# Side-chain changes in a minibinder against a NifU family protein

The target is the SUF system NifU family Fe-S cluster assembly protein from Rhodospirillales.

Target sequence: MSETADLYQAIIMDRTKNPRHAGKPPHFNREGHGDNPMCGDRIHVYVADDGTQVHHESRGCAIMIASAELMADAVAGLTADAIAERRKAFEAMVTTGTTNPTLGDLNALSGVSEYRSRIRCATLPWSALTAALEGAK

Starting minibinder sequence: NPVGPNGMTQEDYKEAFAWAALLARAVGYSKDEIRAYVREELRIHVDDPELAEAEREMRRKFLGE

All structures and binding outcomes here are computed predictions, not measurements.

## Trial 1: E15→Q

Binder E15, in helix 1, rests against target Y115 and hydrogen bonds to target S117 and the backbone of R116 and S117. Changing it to glutamine is predicted to weaken binding, so the starting design remains the running best. The variant cannot be placed reliably on the target. Glutamine has nearly the same shape, which suggests that this site prefers a charged carboxylate to accept its hydrogen bonds.

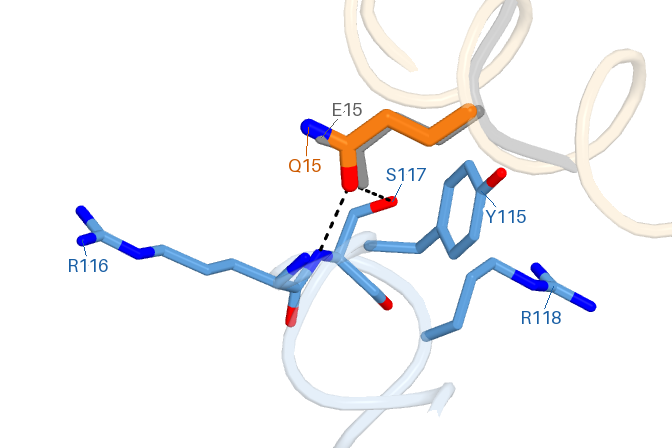
E15→Q beside target Y115, R116, S117 and R118, with the old side chain gray, the new one orange and target residues blue. Dashes in these pictures mark polar contacts in a single prediction; only those that persist from model to model count as bonds in the text.

## Trial 2: E15→G/V27→I/Y29→F

Binder E15 gives up the side chain that bonds to target R116 and S117. V27, in helix 1, touches target M13, while loop residue Y29 only grazes target M13 and K17. Predicted binding is much weaker, and no dependable complex emerges. Losing the carboxylate is a likely cause, and glycine may loosen the helix, but the three effects cannot be separated.

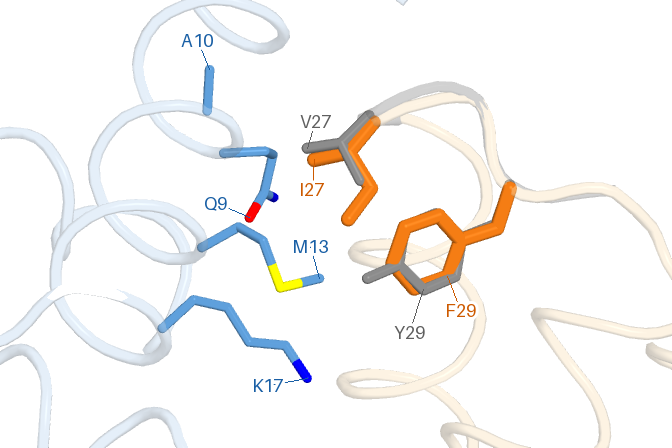
V27→I and Y29→F, overlaid on the earlier design's pose, near target Q9, A10, M13 and K17.

## Trial 3: A26→T

Binder A26, late in helix 1, sits against target Q9. Threonine here is predicted to be damaging. It keeps the Q9 contact and also reaches target D6, so the contacts do not explain the loss. One possibility is that its β-branched side chain suits the helix less well than alanine.

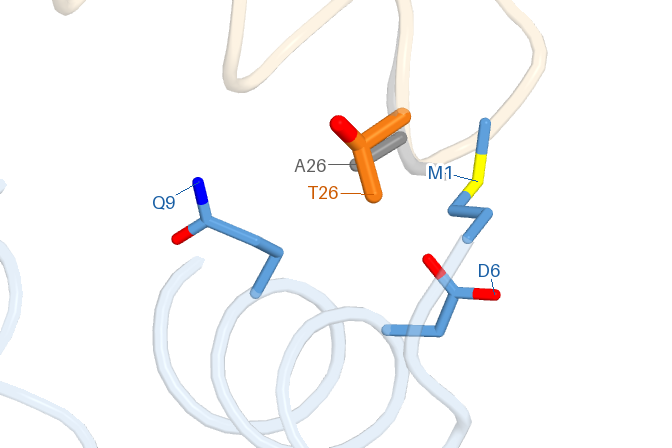
A26→T with target M1, D6 and Q9.

## Trial 4: G7→S/D12→R/E15→S

Binder G7, in a loop, brushes target M38. In helix 1, D12 lies against target S117, and E15 bonds to target R116 and S117. The combination is predicted to weaken binding greatly, leaving the binder's position uncertain. Serine is probably too short to replace E15, and the new arginine may be repelled by target R116 and R118, though neither effect is isolated.

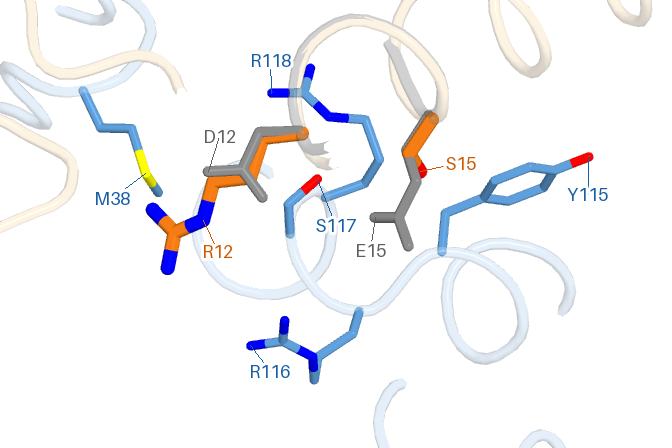
E15→S and D12→R, superimposed on the earlier design's pose, with target M38 and Y115 through R118.

## Trial 5: E65→D

E65, the binder's last residue, has no lasting contact with the target. With the shorter aspartate, predicted binding is weaker. D65 makes no regular contact either, so the interface offers no explanation.

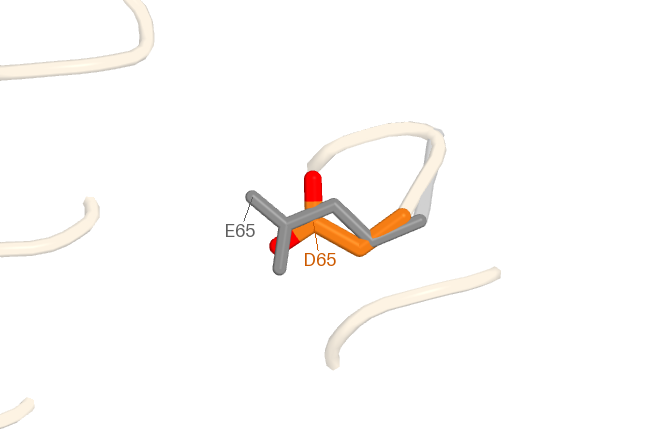
E65→D, with no target residue near enough to draw.

## Trial 6: E15→M

Methionine replaces the binder glutamate that touches target Y115 and bonds to R116 and S117. The change is predicted to be severely damaging, and the starting design is still the running best. No trustworthy bound arrangement is found. Methionine has the length but cannot reproduce the hydrogen bonds, so filling the space appears to be insufficient.

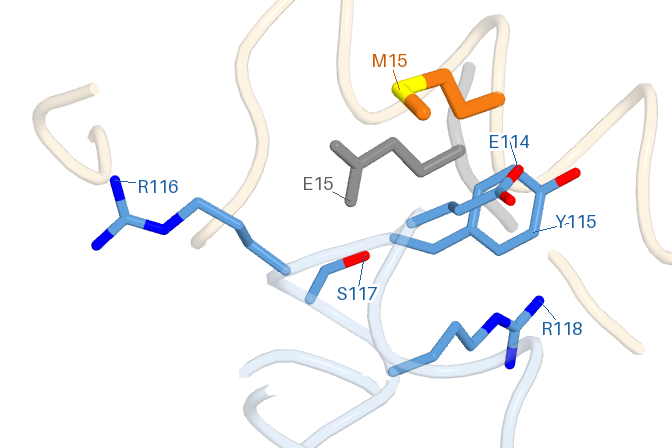
E15→M beside target E114 through R118.

## Trial 7: W19→F

Binder W19, in the middle of helix 1, meets a largely hydrophobic patch of target I12, I63, G111, V112 and Y115. Phenylalanine is predicted to strengthen binding, and this variant becomes the running best.

F19 keeps target I63, V112 and Y115 but no longer reaches I12 or G111. The smaller ring may settle into the patch more easily, and it has no indole NH to bury. Touching more residues need not mean a better fit.

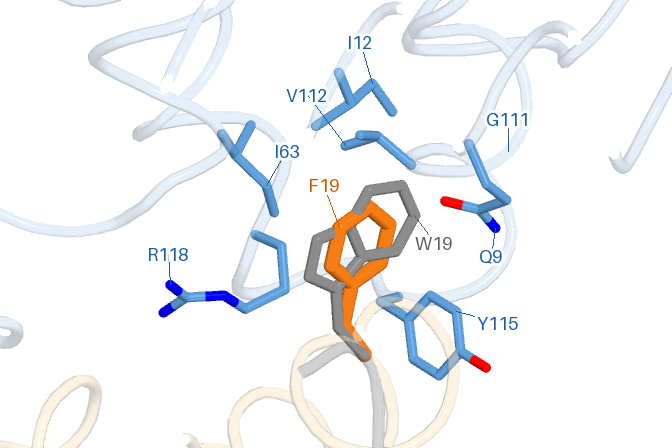
W19→F among target I12, I63, G111, V112 and Y115.

## Trial 8: V27→N

Binder V27, near the end of helix 1, makes a nonpolar contact with target M13. Asparagine is predicted to be advantageous and joins F19 in the running best.

N27 still touches target M13 and adds a hydrogen bond to the backbone of target Q9. Elsewhere, binder M8 gains contact with target M38, and binder Y29 with target M13. The new bond plausibly secures this end of the helix and helps the rest of the binder seat itself.

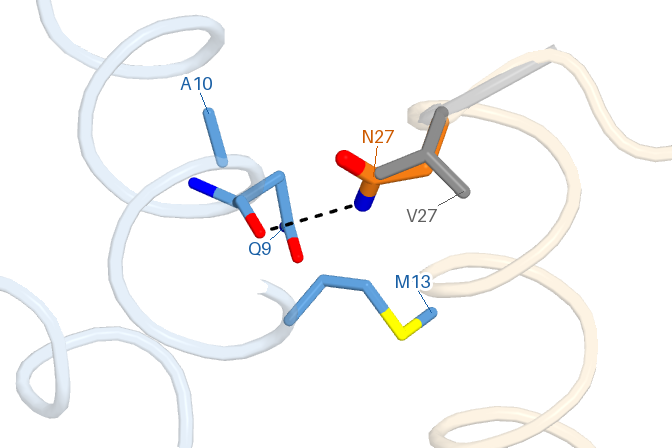
V27→N with target Q9, A10 and M13.

## Trial 9: A26→S

This change adds a hydroxyl to the binder alanine facing target Q9. It is predicted to be tolerated, with binding about the same, so the running best keeps A26. Serine holds the same contact. Taken with the threonine result, this suggests that small size matters more here than polarity.

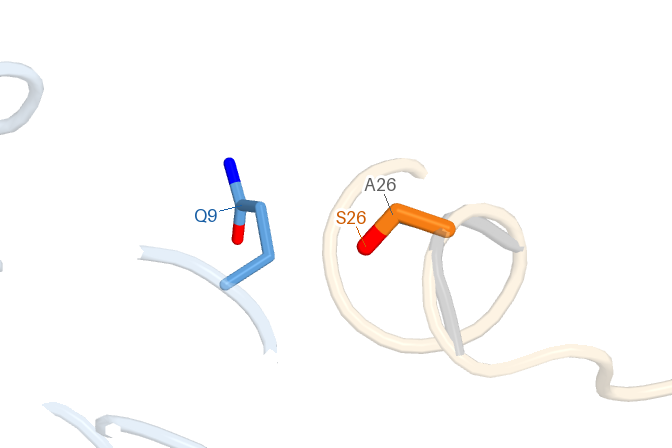
A26→S next to target Q9.

## Trial 10: Y29→M

In the running best, binder loop residue Y29 leans on target M13 and hydrogen bonds to target K17. Methionine leaves predicted binding essentially unchanged, and Y29 is retained. M29 preserves only the M13 contact. The bond to K17 may therefore contribute little, as is common when a flexible lysine can bond to water instead.

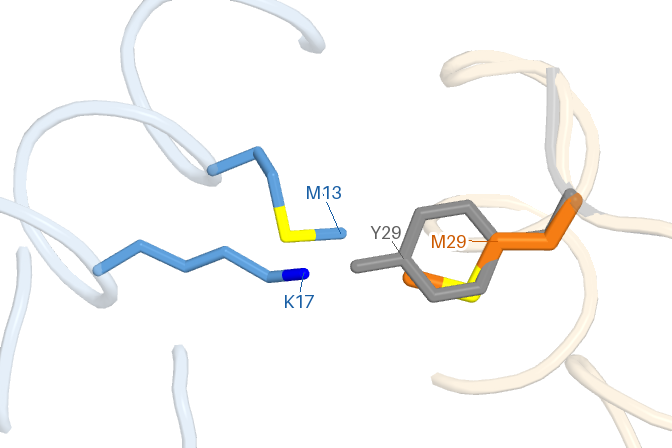
Y29→M with target M13 and K17.

## Trial 11: F19→W/N27→V/I44→P

Two binder positions revert: F19, which contacts target I63, V112 and Y115, and N27, which engages target Q9 and M13. Proline also replaces I44, a helix 2 residue touching target C39. Predicted binding is far weaker, so F19, N27 and I44 stay.

W19 recovers its earlier contacts, V27 touches target Q9 and M13 without the hydrogen bond, and P44 loses hold of the target. Binder N6 and M8 also part from target M38, and binder E41 from target C61. Proline may distort helix 2, but its cost is mixed with that of undoing two favorable changes.

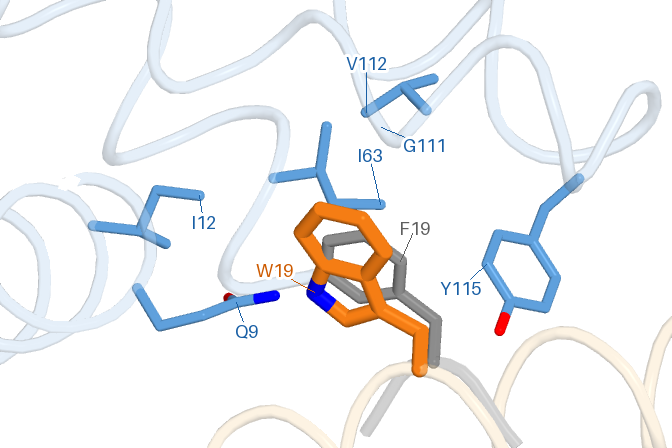
F19→W among target I12, I63, G111, V112 and Y115.

## Trial 12: M8→E

Binder M8, in the loop before helix 1, lies against target M38. Glutamate is predicted to weaken binding sharply, and the complex can no longer be modelled with confidence. The likely problem is placing a charge against a nonpolar side chain, where it sheds water without gaining a partner.

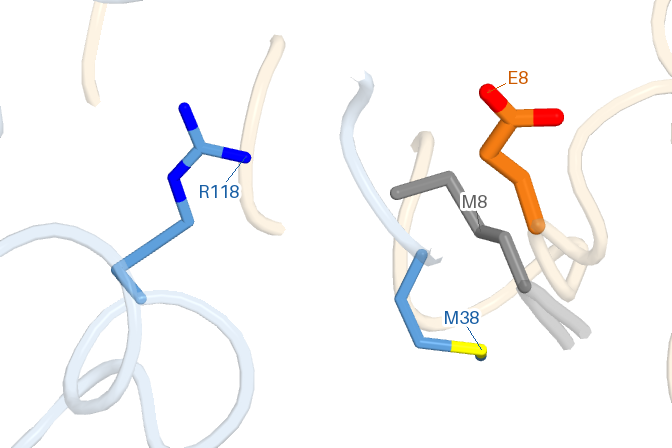
M8→E near target M38 and R118.

## Trial 13: R43→S

Binder R43, in helix 2, sits close to another positive charge, target R59. Replacing it with serine is predicted to be damaging. S43 has no persistent target contact, and binder M8 loses its contact with target M38. Any relief from repulsion seems to be outweighed, perhaps because serine supports the helix less well than arginine.

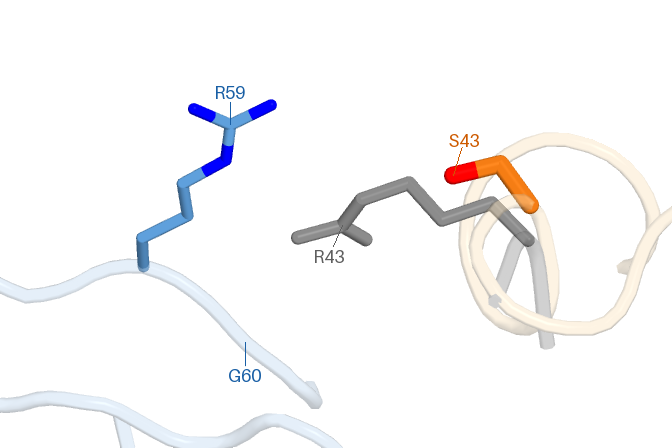
R43→S with target R59 and G60.

## Trial 14: N6→M/E41→W/I44→M

Binder loop residue N6 touches target P37 and M38. In helix 2, E41 fits against target C61 and A62 and bonds to the A62 backbone, while I44 meets target C39. With all three changed, predicted binding is much weaker and the binding geometry is unresolved. Tryptophan may crowd the site and forfeit the backbone bond, although either methionine could also contribute.

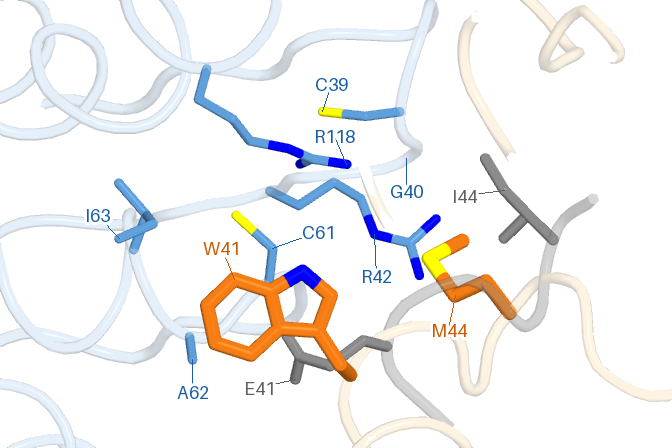
E41→W and I44→M near target C39, G40, C61, A62 and I63.

## Trial 15: E15→N/A26→Q/R43→V

These changes involve binder E15 at target Y115 through S117, binder A26 at target Q9, and binder R43 near target R59. Together they are predicted to be highly damaging, with no reliable placement of the binder. Asparagine lacks glutamate's charge and reach, glutamine may be too large for position 26, and valine is a poorer helix former than arginine. Any of these could contribute.

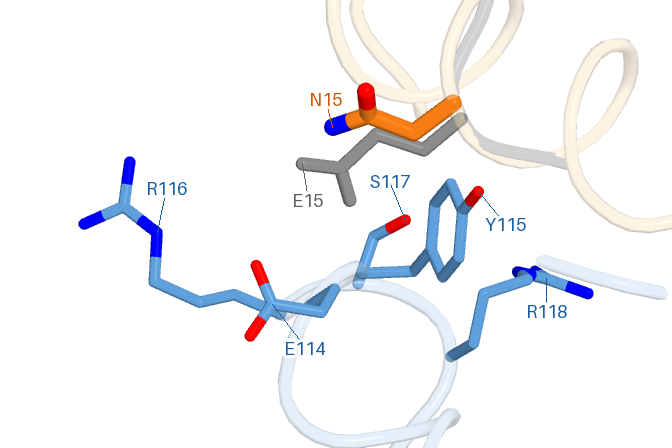
E15→N, laid onto the earlier design's pose, beside target E114 through R118.

## Trial 16: A16→R/L23→A/N27→D

All three positions are in binder helix 1. A16 touches target R118, L23 spans target Q9, I12 and M13, and N27 bonds to the target Q9 backbone and contacts M13. The set is predicted to weaken binding greatly.

The modelled complex is too uncertain to give new contacts. Arginine could be repelled by target R118, alanine removes hydrophobic bulk, and aspartate cannot donate a hydrogen bond as asparagine can, but their individual shares are unknown.

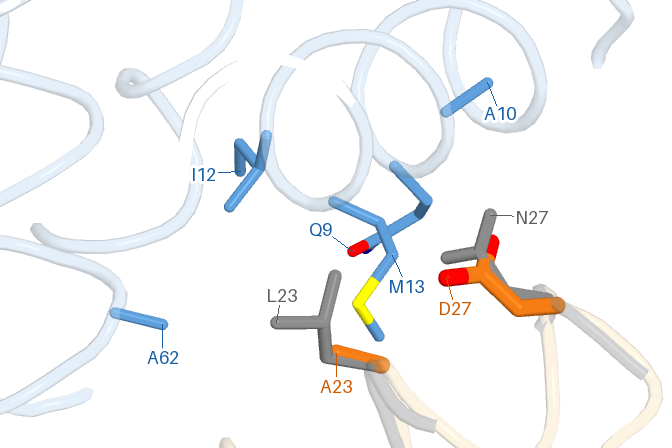
N27→D and L23→A, overlaid on the earlier design's pose, with target Q9, A10, I12, M13 and A62.

## Trial 17: E41→M

Binder E41, which contacts target C61 and A62 and bonds to the A62 backbone, now changes alone. Predicted binding is far weaker, so the running best still carries only W19→F/V27→N. The variant finds no well-defined position on the target. Glutamate probably accepts a hydrogen bond from an exposed backbone NH at the start of a target helix, a role for which methionine is poorly suited.

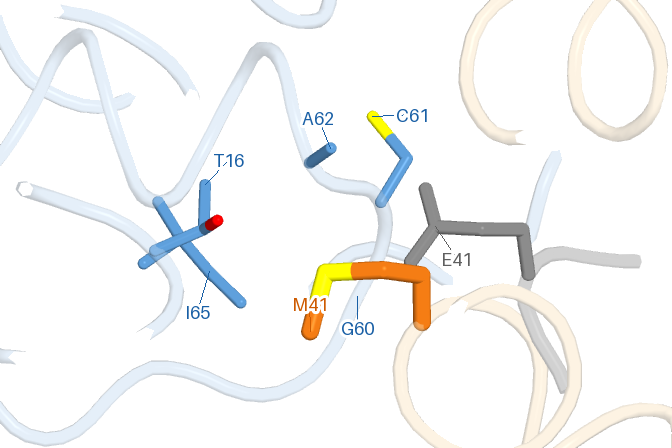
E41→M with target T16, G60, C61, A62 and I65.

## Trial 18: A18→E/L22→R/Y37→W

Binder A18 and L22, in helix 1, only skim target Y115, while binder Y37, in helix 2, rests on target M13. The combination is predicted to strengthen binding and becomes the running best.

E18 now lies against target Y115 and hydrogen bonds to it, whereas R22 remains a marginal contact. W37 keeps target M13 and extends to target A62. The added polar bond and the broader ring are both plausible sources of the gain, but none of these changes is tested alone.

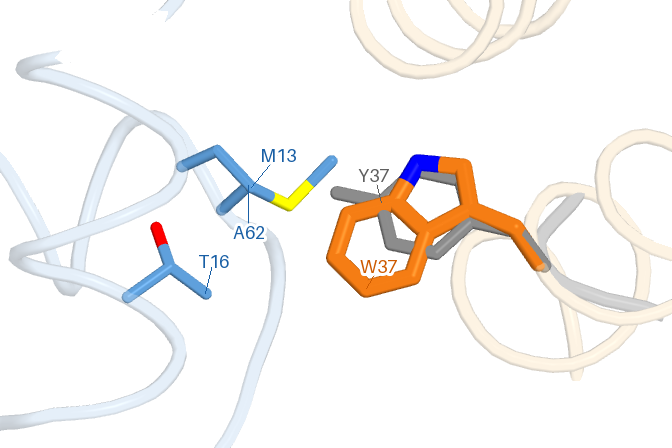
Y37→W with target M13, T16 and A62.

## The final design

The best design overall carries A18→E/W19→F/L22→R/V27→N/Y37→W. Its predicted binding is much stronger than that of the starting design, and its interface is modelled with confidence.

Final sequence: NPVGPNGMTQEDYKEAFEFAARLARANGYSKDEIRAWVREELRIHVDDPELAEAEREMRRKFLGE

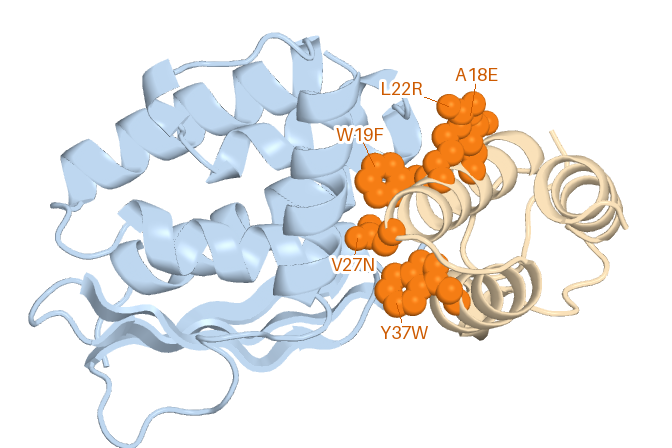
The whole final complex, with the target pale blue, the binder pale orange and side chains that differ from the start shown as orange spheres.

## What this target wants from a binder

The predictions favor two binder glutamates that bond to the target's backbone: E15 at the R116 and S117 loop, and E41 at A62. Every variant that replaces either has weaker predicted binding, even with glutamine at position 15.

Along binder helix 1, they favor phenylalanine over tryptophan at 19, against target I63, V112 and Y115. They also favor a small residue at 26 and asparagine at 27, where it reaches the target Q9 backbone. Target M13 is covered by binder L23, N27, W37 and Y29, with methionine an acceptable substitute at 29. Binder E18, R22 and W37 are supported only as a group. Binder N6, D12, A16, I44 and H45 complete the interface around target M38, C39, S117 and R118, but their individual preferences are untested.

The predictions argue against glutamate at binder position 8, threonine at 26 and serine at 43, even though the last removes a like-charge pairing. Glycine or proline within the helices, and arginine at 12 or 16 near the target's arginine-rich stretch, also look unfavorable, although that evidence comes only from combined changes.